The starting design was a 79-residue helical minibinder that laid its first and third helices across the β-strands of a DUF4440 domain-containing protein from Verrucomicrobiota. All structures and binding changes here were computed from predicted interfaces, not measured.

Target: MKLSLLTSLMIAGLATLAFGGTAETDLKAMTQQWLDAYVKGDAAALKTIEADDWSFIDSDGTVVNKAKDVKELEDKTFVCKSASASDVKVTALGDNNAFVTATIKMSGTYKGEAFTGEFRGVDVYAKKDGKWQAIYSQITKVGKEKE

Starting design: HYSAAEDMREALSYLARLLQKVQNGEADLAEALRDLEANIRKFSDKYNKASDEEDRRRYARILDLYKSAYEYIKKRAEQ

Predicted structure:
């Protein structure tokens, strides 16, 4: 199921004082760009955000790769109508790696069937040549759904 | 199974779970450091034995991530 393809990171206003160009600032922005790409159906944006070897473990244990993620957004197998993130936390691992956790609410259709869900997700990012890309993602369903 | 792509997914799944536990204050940091050291040795051996360039690149990425996580956790263990 593609409901959980991407975690998203929300930037809570001005959050941090510091820092255009920190991993925290950059990856919060990138994750919002990732959610926006799903909501807009922008498969080209996925191609820049996801590394070529990116893989994703969906909440049901299914493994998804970049090619499948891109294809299913392009051909509307997956349609994302809304997506938001909360409780976004970025952890830098030196200068060139980071991991990001967030709670994601998402709705849309998959193979024509409507869904709404809430997930806890992790993304691992690596930086190469000054550019961050996601290299791994994993989500689980939030067990206690509240509104 | 034995592919480098599968090794990478398992390695990153382990790392993601470990880092969440560290972030939540739920990890035994000394044990985490020992486990990371053992995994770094394992993946260094796989890197050295890999003949395919794509496999070698994957193991190098795993190693870079694990070494970076090791340093992060070591700093937390030192306060």
């Amino acid at each position: 199921m593609k409901l959980s393809l991407l975690t998203s990171l929300m930037i809570a206003g001005l959050a941090t004082l510091a820092f255009g160009g920190t991993a925290e600032t950059d990856l919060k922005a990138m994750t919002q760009q990732w959610l926006d790409a799903y909501v807009k159906g922008d498969a080209a944006a996925l191609k820049t955000i996801e590394a070529d070897d990116w893989s994703f473990i969906d909440s049901d244990g299914t493994v998804v790769n970049k090619a499948k993620d891109v294809k299913e957004l392009e051909d509307k197998t997956f349609v994302c109508k809304s997506a938001s993130a909360s409780d976004v936390k970025v952890t830098a691992l030196g200068d060139n790696n980071a991991f990001v956790t967030a709670t994601i609410k998402m709705s849309g259709t998959y193979k024509g069937e409507a869904f709404t869900g809430e997930f806890r997700g992790v993304d691992v990012y690596a930086k190469k040549d000054g550019k961050w890309q996601a290299i791994y993602s994993q989500i689980t369903k939030v067990g206690k759904e509240k509104e | 199974h034995y592919s480098a792509a599968e090794d990478m997914r398992e390695a990153l799944s382990y790392l993601a779970r470990l880092l969440q536990k560290v972030q939540n204050g739920e990890a035994d940091l000394a044990e985490a450091l020992r486990d990371l050291e053992a995994n770094i040795r394992k993946f260094s051996d796989k890197y050295n034995k890999a003949s395919d360039e794509e496999d070698r690149r994957r193991y190098a990425r795993i190693l870079d991530l694990y070494k970076s996580a090791y340093e992060y956790i070591k700093k937390r263990a030192e306060q």

Along helix 1, the binder's Leu12, Ala16 and Leu19 covered a hydrophobic stretch of the target formed by Leu93, Phe99, Val122, Ile135 and Tyr136. Helix 3 added further packing, along with polar links to the target's Asp53 and Asn97.

The first mutant was S13N+D64H. Binder Ser13 only grazed the target's Tyr136 and Gln138, while Asp64, on helix 3, hydrogen-bonded to target Asn97. With this pair, predicted binding weakened sharply. His64 hardly reached Asn97, and the binder shifted its pose. I suspect the lost hydrogen bond, though neither edit was tried alone.

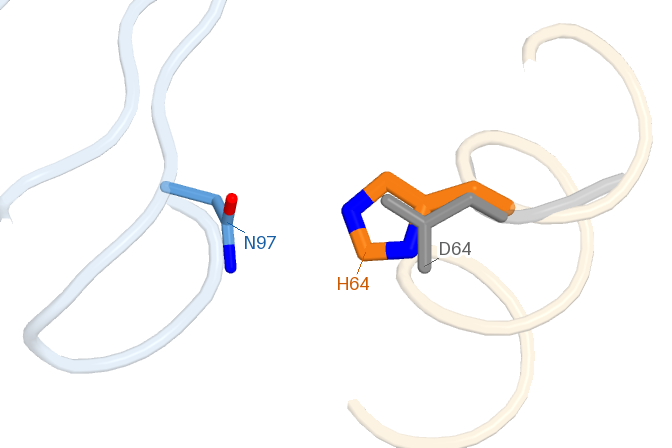
D64H beside target Asn97, with the old binder laid onto the new pose, the old side chain gray, the new one orange and the target blue. These views use one predicted model apiece and draw its polar contacts as dashes; only those that persist from model to model count as bonds in the text.

A5K+S13A changed two helix 1 residues: Ala5, which had no stable partner on the target, and the lightly engaged Ser13. My guess from the prediction is that it left binding unchanged. Lys5 found no partner either, and Ala13 brushed the same residues as the serine, suggesting the hydroxyl mattered little. The starting design remained the running best.

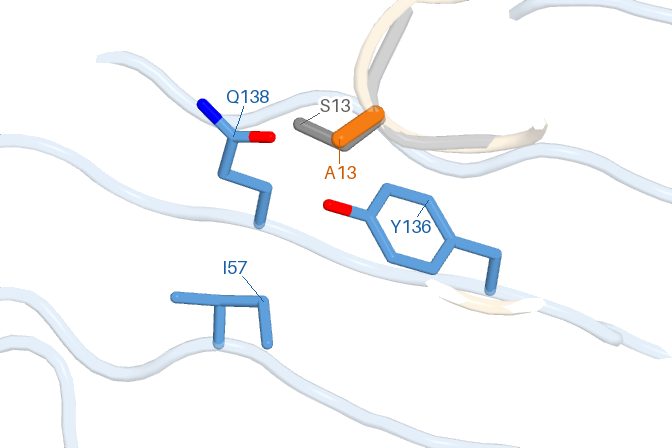
S13A near target Ile57, Tyr136 and Gln138.

S68V replaced a helix 3 serine that lay against target Leu93 and hydrogen-bonded to Asn97. Modelled binding strength seemed lower than for the running best. Valine touched both residues but had no hydroxyl to offer, so the likely cost was leaving the Asn97 amide against a nonpolar group.

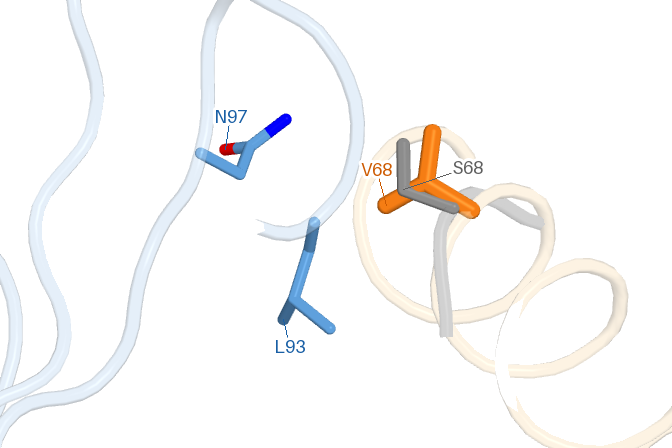
S68V with target Leu93 and Asn97.

L65F+Y72K also altered helix 3, where Leu65 rested on the target's Asn97 and Val124, and Tyr72 on its Thr91 and Leu93. With these edits, computed binding weakened. Yet Phe65 reached further, to target Phe99, Ala126 and Ile135, and Lys72 kept the tyrosine's neighbours while hydrogen-bonding to the backbone of target Ala92. The contacts did not explain the loss.

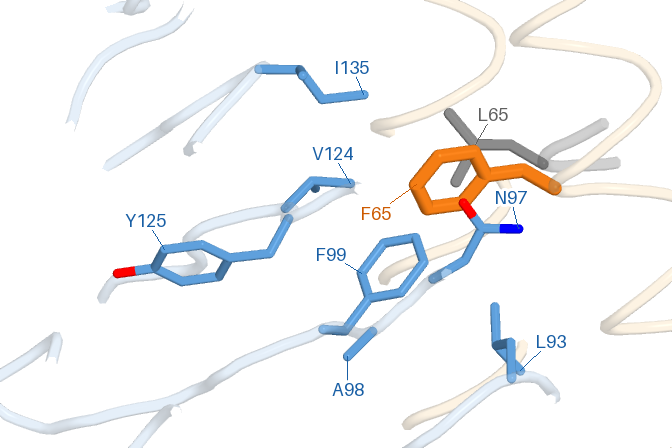
L65F among target Asn97, Phe99, Val124 and Ile135.

Q23Y exchanged a helix 1 glutamine that leaned on target Lys89 and Phe99 and hydrogen-bonded to Thr91. My reading of the model is that it weakened binding greatly. Tyr23 kept only Lys89. Perhaps the rigid ring could not settle against Phe99, and so gave up the hydrogen bond for nothing in return.

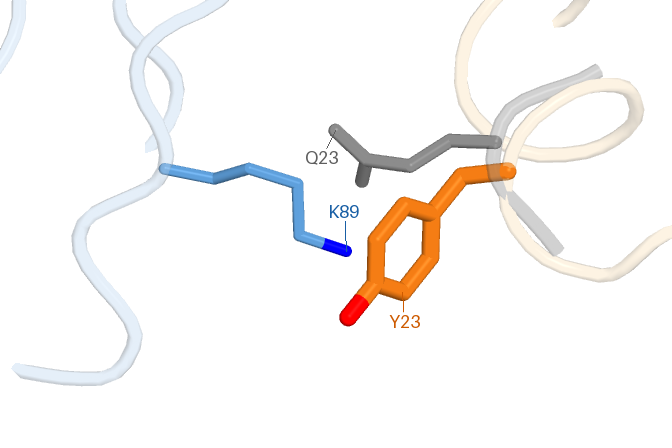
Q23Y beside target Lys89, with the old binder laid onto the new pose.

A16E+L19R put charges on helix 1, where Ala16 sat on the target's Val122 and Leu19 on its Leu93 and Phe99. Predicted affinity seemed far lower than for the running best. The pose moved, bringing Glu16 against Phe99 and sending Arg19 to target Thr91 and the backbone of Ala92. Burying charge is costly, and this hydrophobic patch probably offered little compensation.

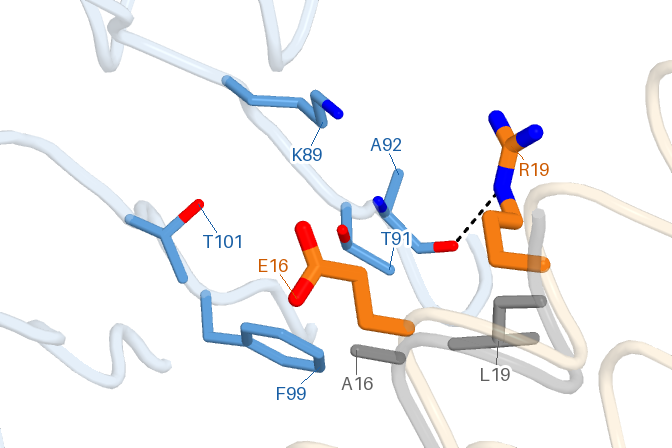
A16E+L19R near target Thr91, Ala92 and Phe99, with the old binder laid onto the new pose.

Q20I+Q23V swapped two helix 1 glutamines for branched hydrophobic residues. Gln20 had touched the target's Phe99 and Val122, and Gln23 its Lys89, Thr91 and Phe99. With both edits, predicted binding improved, and this mutant became the running best. Ile20 lay on target Thr101 and Val122, Val23 kept Phe99, and binder Met8 now met target Asp53. Compact nonpolar side chains apparently suited this surface enough to offset the lost Thr91 hydrogen bond, although I cannot credit either edit alone.

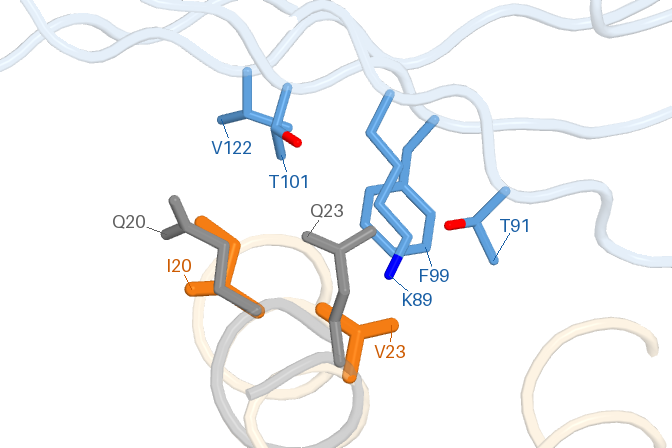
Q20I+Q23V with target Lys89, Thr91, Phe99, Thr101 and Val122.

On that background came S13A+Y14W. Binder Ser13 now rested against target Tyr136, whereas its neighbour Tyr14 made no lasting contact. My guess, going by the model, is that binding stayed the same. Ala13 kept Tyr136 and Trp14 stayed clear of the target, so the larger ring presumably had nothing to bind. Neither edit was kept.

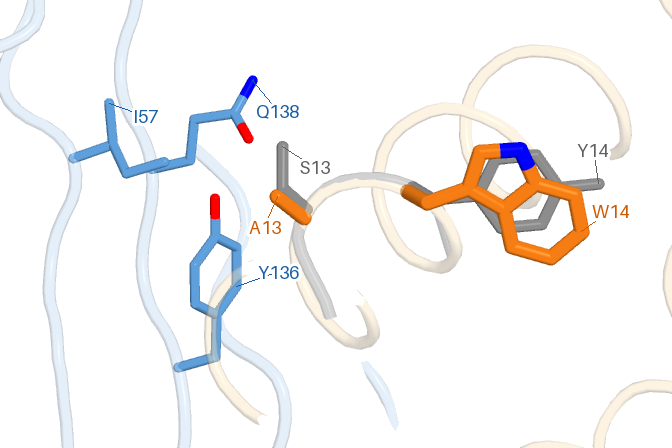
S13A+Y14W with target Ile57, Tyr136 and Gln138.

R9T shortened a helix 1 arginine that lay against target Val63. Computed binding strength seemed higher than for the running best, and the edit was carried forward alongside Q20I+Q23V. Thr9 hydrogen-bonded to target Ser55 and nestled against Ile57. Threonine carries a hydroxyl and a methyl side by side, which probably matched this adjoining polar and nonpolar pair.

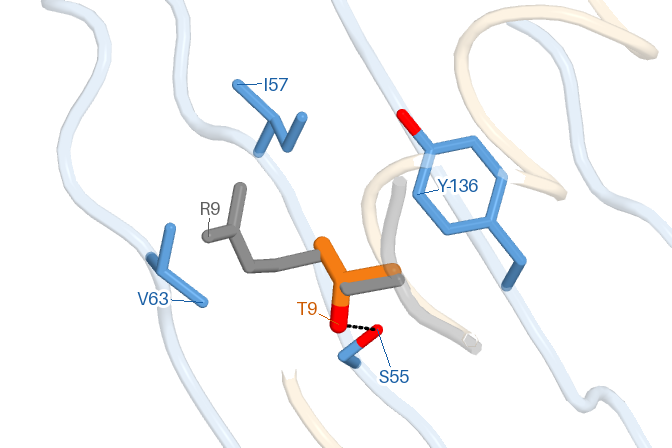
R9T among target Ser55, Ile57, Val63 and Tyr136.

A16G removed the binder methyl group that sat against target Val122 and Tyr136. With glycine there, modelled binding fell steeply. Gly16 scarcely reached Val122, and binder Ser13 lost touch with Tyr136. The edit likely left a gap in the middle of the interface, and glycine may also have loosened the helix.

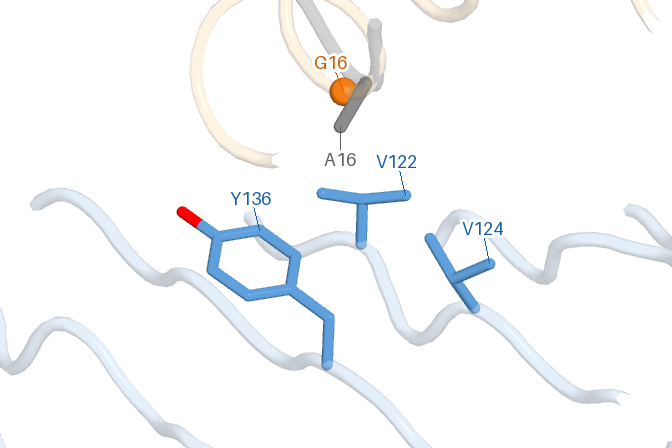
A16G facing target Val122, Val124 and Tyr136.

E6Q+R17N neutralised two helix 1 residues: Glu6, which had no steady partner, and Arg17, which skimmed target Gln138. I read the prediction as leaving binding unchanged, and the pair was not kept. Gln6 stayed free and Asn17 hydrogen-bonded to Gln138, while binder Leu65 lost target Ile135. A hydrogen bond at the rim competes with water, which may be why it brought no gain.

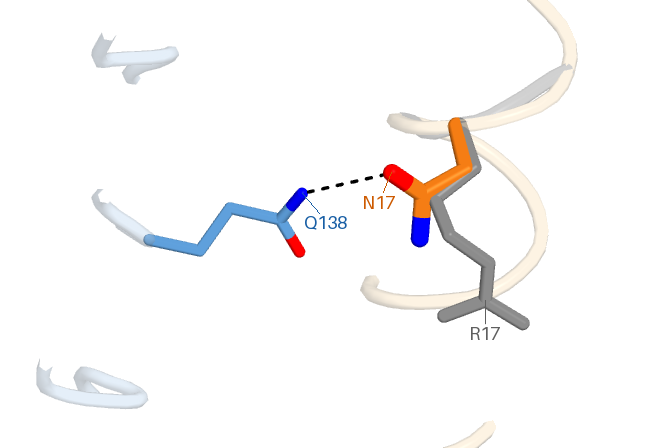
R17N beside target Gln138.

R58F replaced a helix 3 arginine in glancing contact with the target's loop residue Asp53. Expected affinity seemed level with the running best, which stayed in place. Phe58 settled against Asp53, but an aromatic ring probably gained little from a carboxylate.

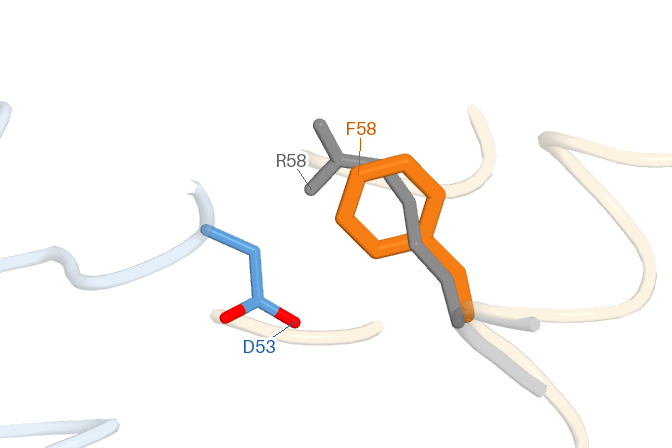
R58F beside target Asp53.

I20V+L65I made conservative swaps at binder Ile20, which touched target Val122, and binder Leu65, which touched target Asn97, Val124 and Ile135. With these edits, predicted binding held steady, and neither was carried forward. Val20 only brushed the target's Phe99 and Thr101, while Ile65 lay on its Leu93 and Asn97. Both positions appeared to allow some variation in aliphatic shape, unless opposing effects cancelled.

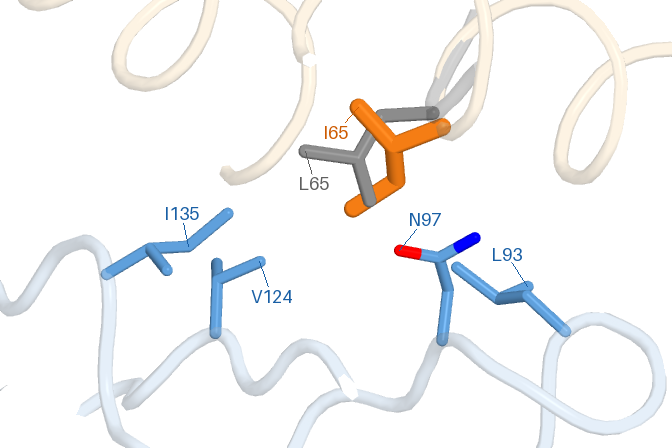
L65I among target Leu93, Asn97, Val124 and Ile135.

L19F enlarged the binder leucine seated on target Leu93 and Phe99. My guess from the calculation is that it weakened binding severely. Phe19 kept both partners and added target Thr91, but elsewhere the binder's Met8, Ser13 and Leu65 lost their respective contacts with target Asp53, Tyr136 and Ile135. The ring may have acted as a wedge, disturbing the fit of both helices.

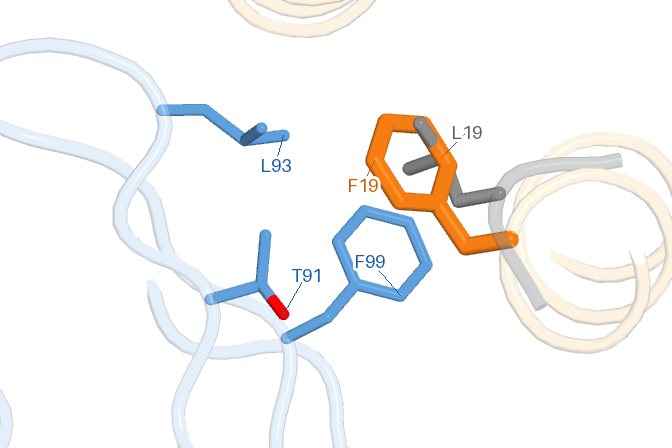
L19F against target Thr91, Leu93 and Phe99.

T9Y replaced the binder threonine that hydrogen-bonded to target Ser55 and touched Ile57. Predicted binding strength seemed far below that of the running best. Tyr9 lay across target Ile57 and Val63 without the Ser55 bond. As with the original arginine, its polar end was probably too far from the helix to do the threonine's job.

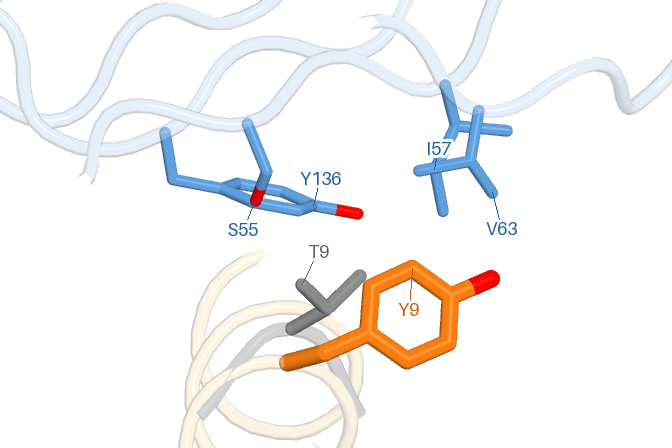
T9Y among target Ser55, Ile57, Val63 and Tyr136.

L19K+R61W changed binder Leu19, on target Leu93 and Phe99, and binder Arg61, which formed a salt bridge with target Asp53 and leaned on Ile135. With this pair, computed binding weakened drastically. No reliable pose emerged, so there were no new contacts to interpret. Either a charge on the hydrophobic patch or the loss of the salt bridge could have been responsible.

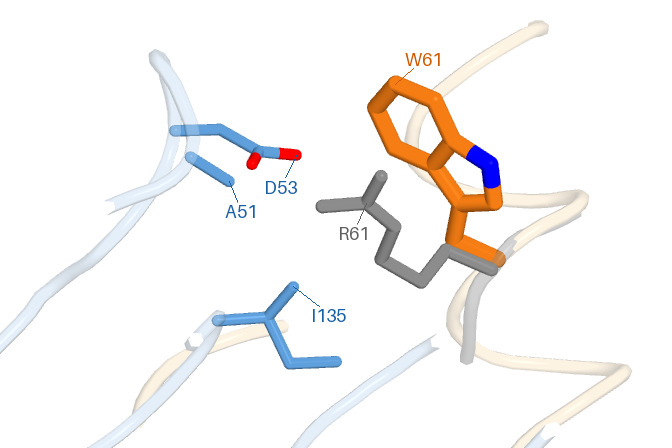
R61W near target Ala51, Asp53 and Ile135, with the mutant laid onto the earlier design's pose.

The best design overall carried R9T+Q20I+Q23V. Its interface was modelled with confidence, and it was predicted to bind far better than the start.

Final design: HYSAAEDMTEALSYLARLLIKVVNGEADLAEALRDLEANIRKFSDKYNKASDEEDRRRYARILDLYKSAYEYIKKRAEQ

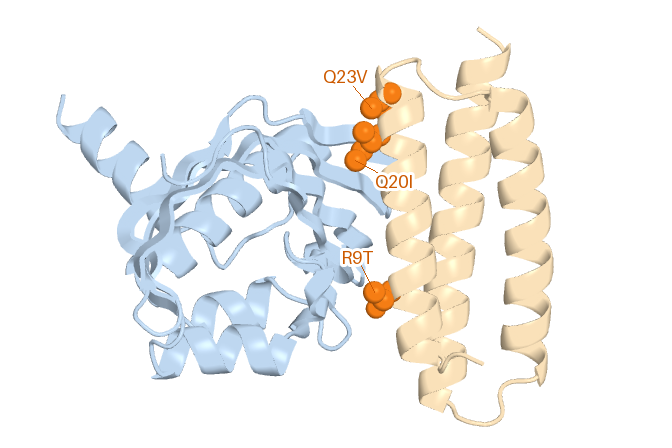
The final complex, with the target pale blue, the binder pale orange and the side chains changed by R9T+Q20I+Q23V as orange spheres.

For this target, the predictions favored a closely fitting nonpolar face on helix 1: Leu12 on the target's Ile135 and Tyr136, Ala16 on its Val122 and Tyr136, and Leu19 on its Leu93 and Phe99, followed by compact branched residues at 20 and 23. Around that face they favored well-placed polar partners, with binder Thr9 meeting target Ser55, binder Ser68 and probably Asp64 meeting target Asn97, and perhaps binder Arg61 pairing with target Asp53. An aliphatic residue at 65 and Tyr72 completed the helix 3 packing, while the edits tried at binder positions 5, 6, 14, 17 and 58 made little difference. The predictions argued against glycine at 16, charges on the hydrophobic centre, and aromatic rings at 9, 19 or 23.